Tuning a minibinder against Salinicola FlhE

The surface we are looking at belongs to the flagellar protein FlhE from Salinicola. It is a patch of strands and loops where hydrophobic side chains lie among arginines and glutamates, and it was covered by an 81-residue minibinder.

The target sequence: MALMAILMVGWDVPVWAADGSWVVKIPRQTVFVSDRPMESEPIQPLTAMNGAEIAGVRWTFRTSVSAPGLKLWLCQADRCQRLTRNRGETQHFSGRSAAAPFRLRFQWSPDSHHGTRLVISDAQLIVDYRQ

The starting binder: MLLRYDPSIAEYVKNNPDTEPMRYGDFRIYYLEIPLSEDEILSGFAIENEDGEFLWGPKEDLDSDEFDEFIEEFFDYLDEQ

The two are predicted to dock like this:
Amino acid sequence: MALMAILMVGWDVPVWAADGSWVVKIPRQTVFVSDRPMESEPIQPLTAMNGAEIAGVRWTFRTSVSAPGLKLWLCQADRCQRLTRNRGETQHFSGRSAAAPFRLRFQWSPDSHHGTRLVISDAQLIVDYRQ
Amino acid sequence: MLLRYDPSIAEYVKNNPDTEPMRYGDFRIYYLEIPLSEDEILSGFAIENEDGEFLWGPKEDLDSDEFDEFIEEFFDYLDEQ
């Protein structure tokens, strides 16, 4: 009985098998209102990952304010995953090189009558890989 | 197109590693918060080209509305290229 209660403490276990993971904190991004999508600098592992393939990717982030109209993607080259929640996981990149860089892509198009800035912070990317 | 840059902006960015830019094409767009005194901060966006030269940056004589107009003019310039 007690073992079932421990599983309720807030963290999703990934459903894919992986040989390892790399984790990177994404630097704070300040986004302005524009209909033009923009990208972060490259997000790469700290260690060379020759021959490793992506099993799955997980992310988390925070926004400084409620951001209706914010569109956020995680991209590797020309393949992008729309991020609709502040935390999630995807196999959309499965089988691709775990060494290739990612980028965030952002576009914030409210109706805006206001020159508003948005800060994306506490952002983290976890790439689970197979070798 | 309004082209304004201050050579000190490049030095500020170099000395302040928390100033991560956004990318648009070959350009980098920084949001800077430059302290002018204990009580005054100059805030705004700065645009760096691929050669590391700043085309624009925050200045005391421009406010955020003027920068917003410049950034739209800059994007229009890029679309004409």

Every structure here was predicted, and every effect on binding was a computed judgment of the modelled interface, with nothing measured. Each variant was built on the baseline, meaning the best design up to that point.

1. The first change was R23Y, in the binder's first strand. R23 made a backbone hydrogen bond with target E39, lay against S40 and formed a salt bridge with E41, though it also sat near the target's like-charged R103. The predicted outcome was a decline in binding. The variant could not be placed reliably on the target, and one possible reason is that this design depended on the salt bridge.

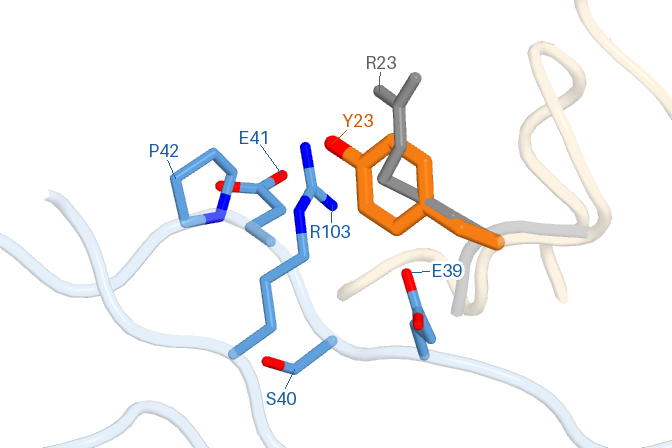
R23Y near target E39, S40, E41 and R103, with the old side chain gray, the new one orange and target residues blue. Each close-up shows one of several predicted models, with close polar atoms joined by dashes; some don't hold up in repeat predictions, and the text doesn't count them.

2. R23Y/E72K paired that replacement with a charge reversal in the binder's second helix, where E72 grazed target S34 and R36. Binding-wise, the variant was predicted to be impaired. Its position was uncertain, so we can say only that the added lysine did not rescue the tyrosine.

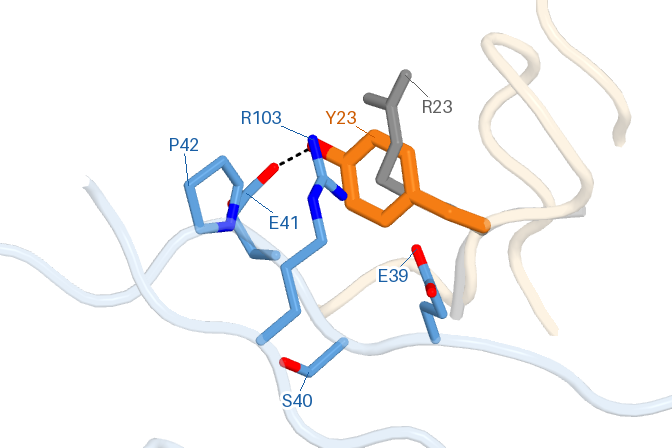
R23Y beside target E39, S40, E41 and R103.

3. Let's talk about Y24W/F75Y. Binder Y24, in the first strand, and F75, in the second helix, both rested against target R36 and M38, and Y24 also hydrogen-bonded to R36. The pair hurt predicted binding, and no dependable arrangement emerged. Enlarging both side chains may have crowded their shared patch.

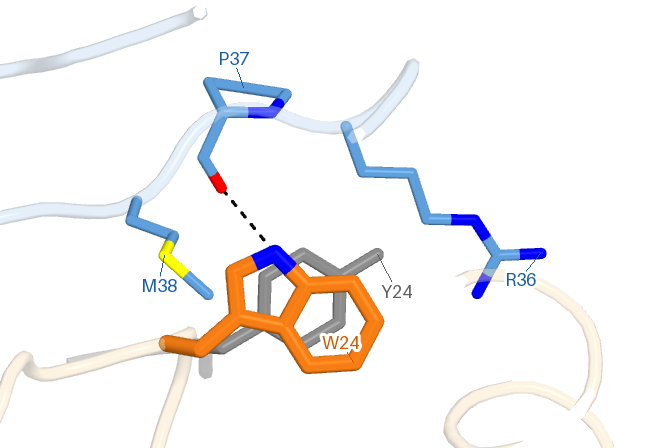
Y24W with target R36, P37 and M38.

4. P21Q/D79Q replaced a loop proline that touched target E41 and a second-helix aspartate that formed a salt bridge with target R36. For this pair, computed binding was lower. The new contacts could not be read, but a looser loop and a lost charge pair are both plausible costs.

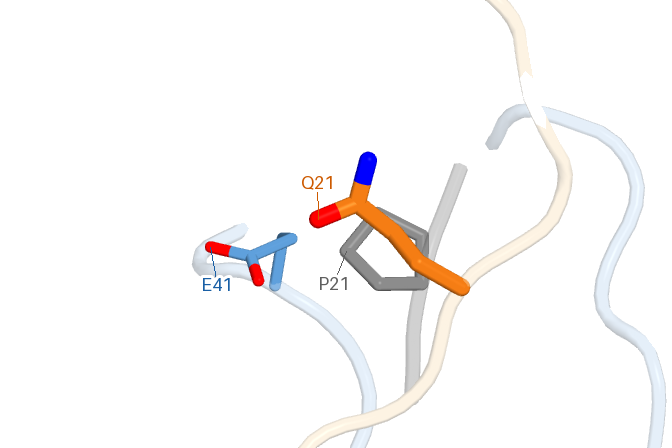
P21Q next to target E41.

5. D68E lengthened an acidic side chain in the second helix that only brushed target G115. It seemed from the prediction that this change, placed in the baseline, was unfavorable to binding. There was no trustworthy docked structure, and the old contact did not explain the result.

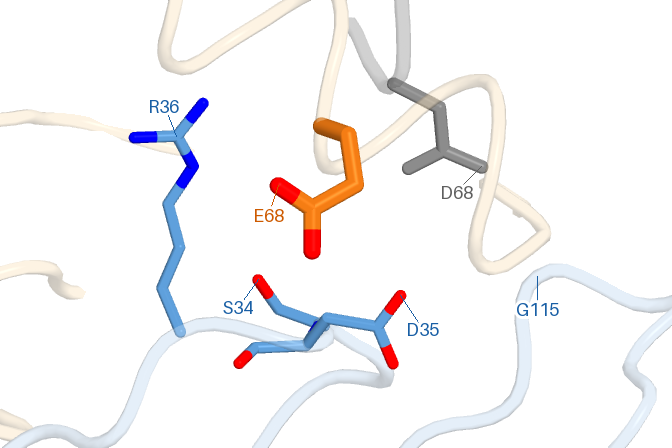
D68E laid onto the earlier design's pose, near target S34, R36 and G115.

6. S43Y/D68E combined that change near target G115 with one in the third strand, where S43 had no lasting contact with the target. The modelled complex was likely tighter than with the baseline, and both changes were carried forward. Neither Y43 nor E68 engaged the target consistently. Comparison with variant 5 points to the tyrosine, at least alongside E68, but the contacts do not say why.

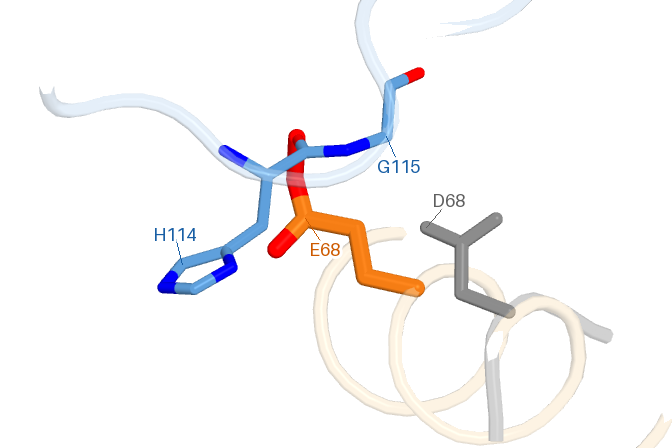
D68E with target H114 and G115.

7. Next came M22K/F67I. Binder M22, in the first strand, nestled among target V31, F32, M38 and F106, while F67, in the second helix, skimmed target R117. The outcome was a steep decline in predicted binding, with no settled placement. Burying a charge among hydrophobic groups is costly, which makes lysine the natural suspect, although F67I may have contributed.

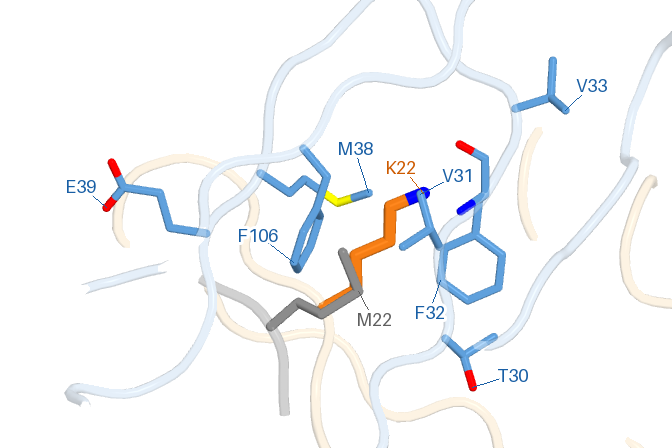
M22K overlaid on the earlier pose, among target V31, F32, M38 and F106.

8. M22F/R23Y/E72K altered the methionine in that hydrophobic patch, the arginine paired with target E41, and E72, which in this baseline formed a salt bridge with target R36. In terms of predicted binding, the variant was severely impaired. Its geometry was unresolved. Removing two salt bridges and putting a lysine near target R36 could account for that, whatever the phenylalanine did.

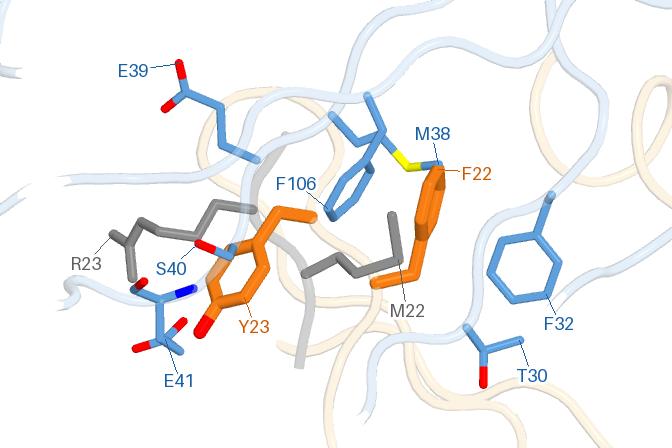
M22F and R23Y set onto the earlier pose, with target F32, M38, E39 and E41.

9. Now consider F67T/E68Q/D79G, all in the second helix. F67 lightly touched target R117, E68 had no regular partner, and D79 paired with target R36. Together the changes badly hurt predicted binding, leaving no reliable picture of the complex. As in variant 4, an acid facing target R36 was gone, and glycine and threonine may also have weakened the helix.

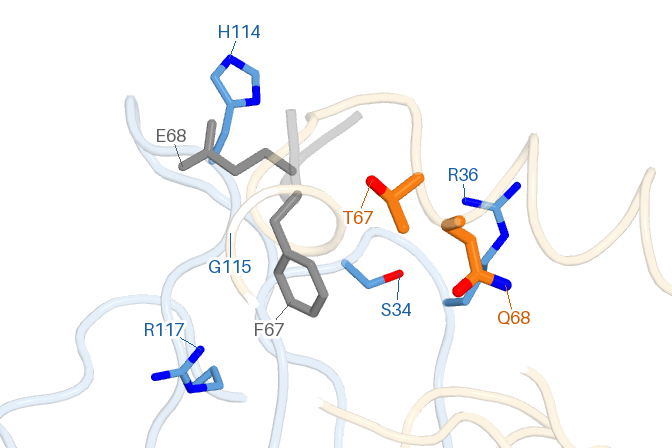
E68Q and F67T laid onto the earlier pose, near target H114, G115 and R117.

10. E20K/Y24R changed a loop glutamate lying against target P27 and the tyrosine lying against target R36 and M38. For this variant, expected binding was far lower, and its placement was unclear. An arginine beside target R36 could be repelled, though its effect cannot be separated from the lysine's.

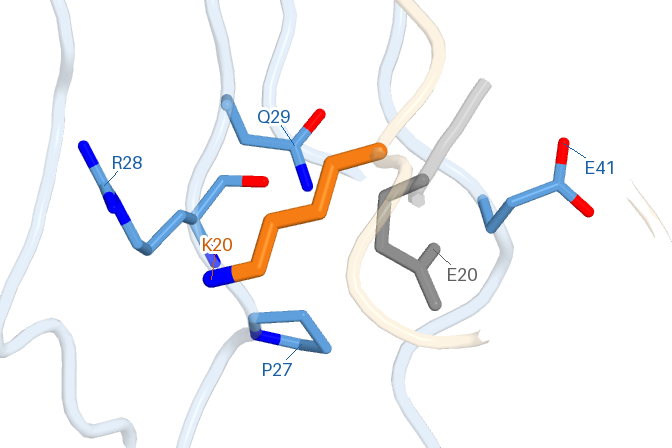
E20K superimposed on the earlier pose, with target P27, R28, Q29 and E41.

11. E20H changed only that loop residue against target P27. In the baseline it appeared favorable to predicted binding, and it was kept. Histidine touched the same proline, so no new contact explained the gain. Removing a negative charge from the neighborhood of target E41 may have helped.

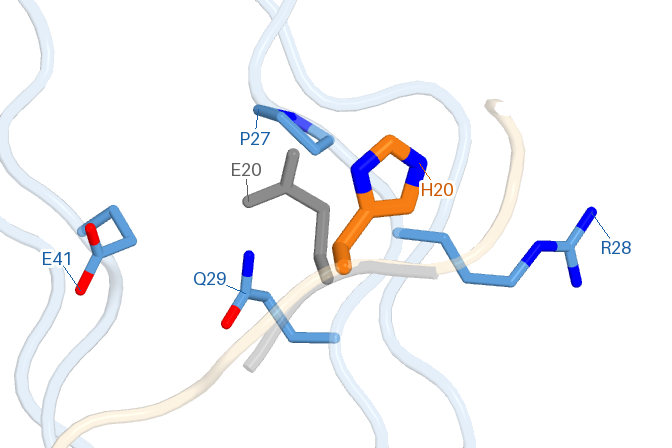
E20H near target P27, R28, Q29 and E41.

12. R23Y/D26K replaced the arginine that bonded to the backbone of target E39 and paired with E41, along with a loop aspartate lacking any steady target contact. The predicted complex was likely tighter, and this became the baseline. Y23 kept the backbone bond and lay against target S40 and E41, while binder H20 gained a hydrogen bond to E41. Binder Y24 lost its hydrogen bond to target R36, and binder R28 its salt bridge to target E41. Tyrosine may have suited this site once H20 was present, or D26K may have helped indirectly.

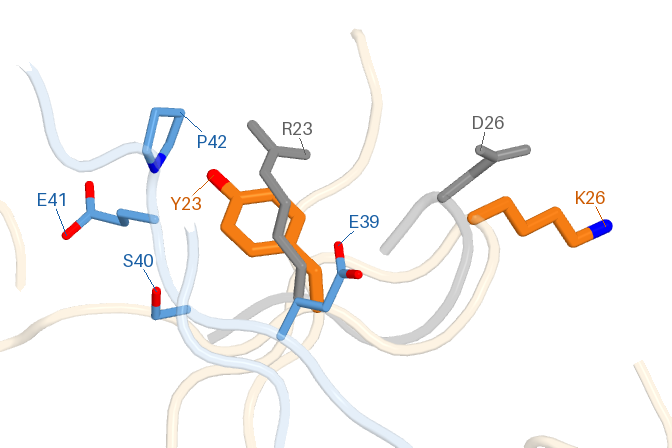
R23Y and D26K, with target E39, S40, E41 and P42.

13. A reversal followed: H20E, removing the histidine that touched target P27 and hydrogen-bonded to E41. The computed outcome was a large decline in binding. Glutamate still reached the proline but brought like charge close to target E41, and binder F75 lost contact with target F32. Polar contacts gained by binder Y23, Y24 and R28 did not compensate. Repulsion is a reasonable reading, consistent with variant 11.

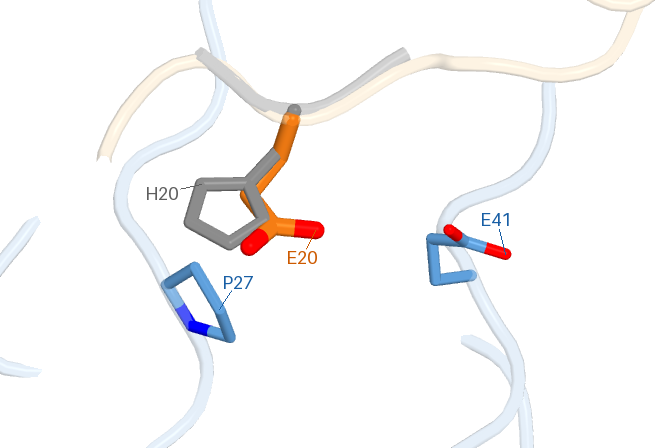
H20E with target P27 and E41.

14. M22F/I71V changed two residues that touched target F32: M22, which also met target M38, and I71 in the second helix. Binding-wise, the prediction was for an impaired variant. The binder shifted, F22 kept only target M38, and V71 made no consistent contact. Binder F67 picked up target F32 and M38, but binder F75 let go of target F32 and S34. Enlarging one side chain while shortening another probably disturbed the fit around that target ring.

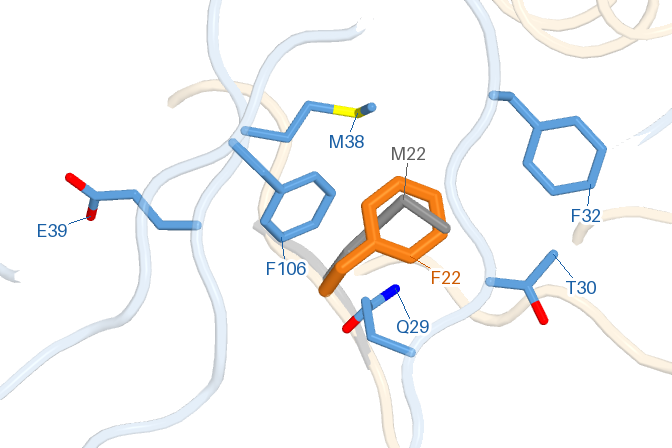
M22F among target T30, F32, M38 and F106.

15. Let's turn to Y23R/E68D. Y23 lay along target E39, S40 and E41, and E68 by now hydrogen-bonded to target T116 and formed a salt bridge with R117. The pair greatly hurt modelled binding. R23 regained its salt bridge to target E41, but D68 bonded to target H114 and G115 instead. The hydrogen bonds from binder H20 to target E41 and from binder Y31 to target R117 disappeared. Aspartate may have been too short to reach the old partners, and arginine may have competed with H20.

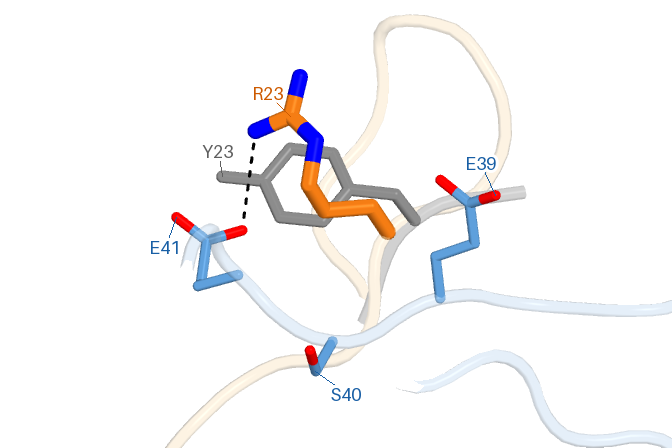
Y23R alongside target E39, S40 and E41.

16. H20F/Y43Q replaced the histidine contacting target P27 and E41 and a tyrosine just within reach of target R117. Here predicted binding was much lower. F20 still met the proline but could not hydrogen-bond to target E41, Q43 remained marginal, and binder F75 lost target F32. The missing hydrogen bond is a plausible cause, but variant 6 suggested that position 43 mattered too.

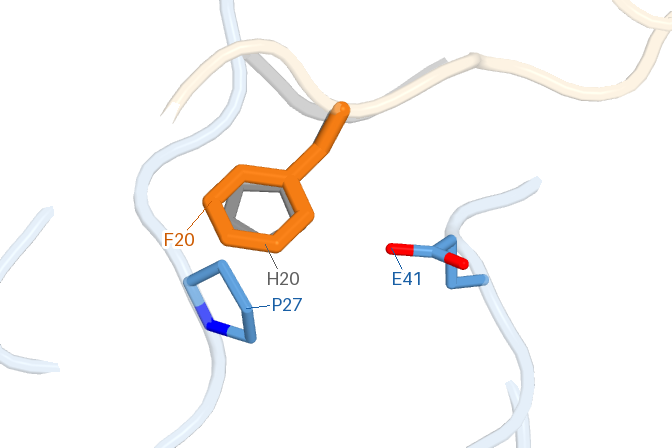
H20F beside target P27 and E41.

17. M22F/E38D/D39G changed the methionine against target F32 and M38, plus two binder acids, in a loop and the third strand, that had no stable target contacts. Placed in the baseline, the set seemed favorable to computed binding, and all three were carried forward. F22 held both of methionine's partners, while binder D38 and G39 stayed uninvolved. The ring may have fitted better with I71 intact, or the other changes may have eased a turn in the binder. The contacts do not decide between these.

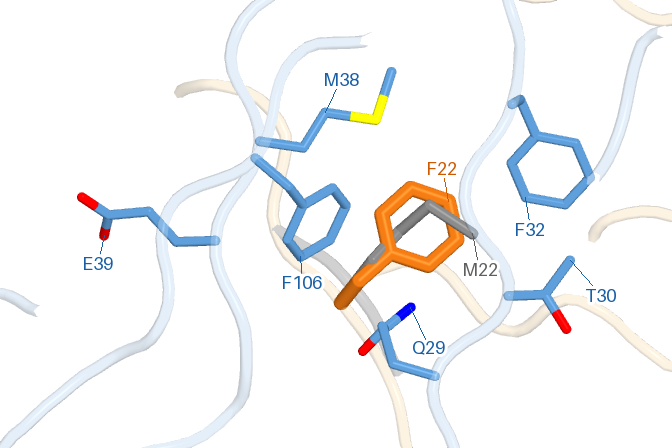
M22F with target T30, F32, M38 and F106.

18. F22M/Y24R changed two first-strand aromatics, F22 against target F32 and M38, and Y24 against target R36 and M38. The modelled complex was likely far looser than with the baseline, and it had no well-defined arrangement. Methionine had served in earlier baselines, whereas both variants carrying Y24R fell sharply, so repulsion from target R36 is the likelier explanation, though Y24R was never tested alone.

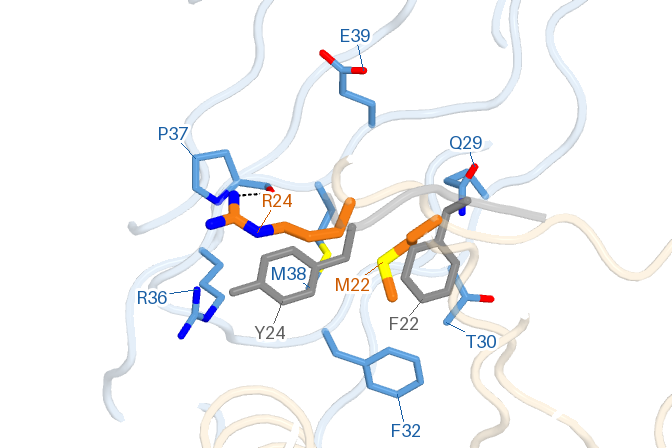
F22M and Y24R near target F32, R36, P37 and M38.

The best design overall was variant 17, carrying E20H/M22F/R23Y/D26K/E38D/D39G/S43Y/D68E. It was predicted to bind far better than the starting design, and its interface was modelled with confidence.

Its sequence: MLLRYDPSIAEYVKNNPDTHPFYYGKFRIYYLEIPLSDGEILYGFAIENEDGEFLWGPKEDLDSDEFEEFIEEFFDYLDEQ

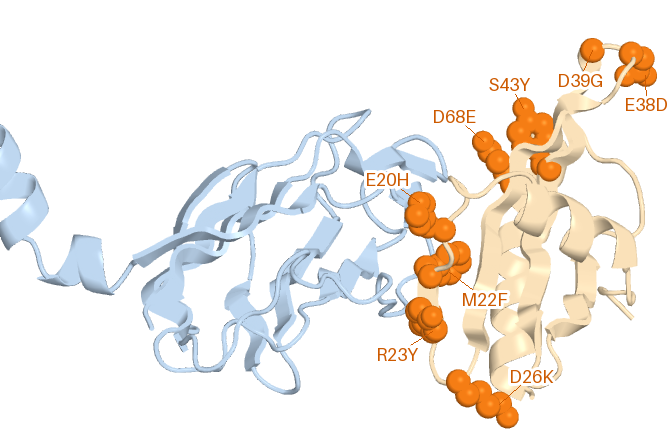
The whole final complex, with the target pale blue, the binder pale orange and the side chains that differ from the start as orange spheres.

So what does this target want? The predictions favored a hydrophobic cover for target F32 and M38, supplied by binder F22, Y24, Y31, F45, I71 and F75. Beside it, they favored a backbone hydrogen bond from binder position 23 to target E39, and a histidine at position 20 that could touch target P27 and hydrogen-bond to E41. The target's arginines were met by acids on the second helix: binder E72, D76 and D79 for R36, and binder E68, helped by hydrogen bonds from Y31 and S64, for R117.

The predictions argued most directly against glutamate at binder position 20. Less directly, since the changes came in groups, they argued against positive charge at 22 or 24, extra bulk at 24 and 75, a shorter side chain at 71, and removing the acids around target R36. Binder F22, Y23 and E68 each appeared in both losing and winning variants, so they were favored only in suitable company, which included residues such as Y43 that hardly met the target.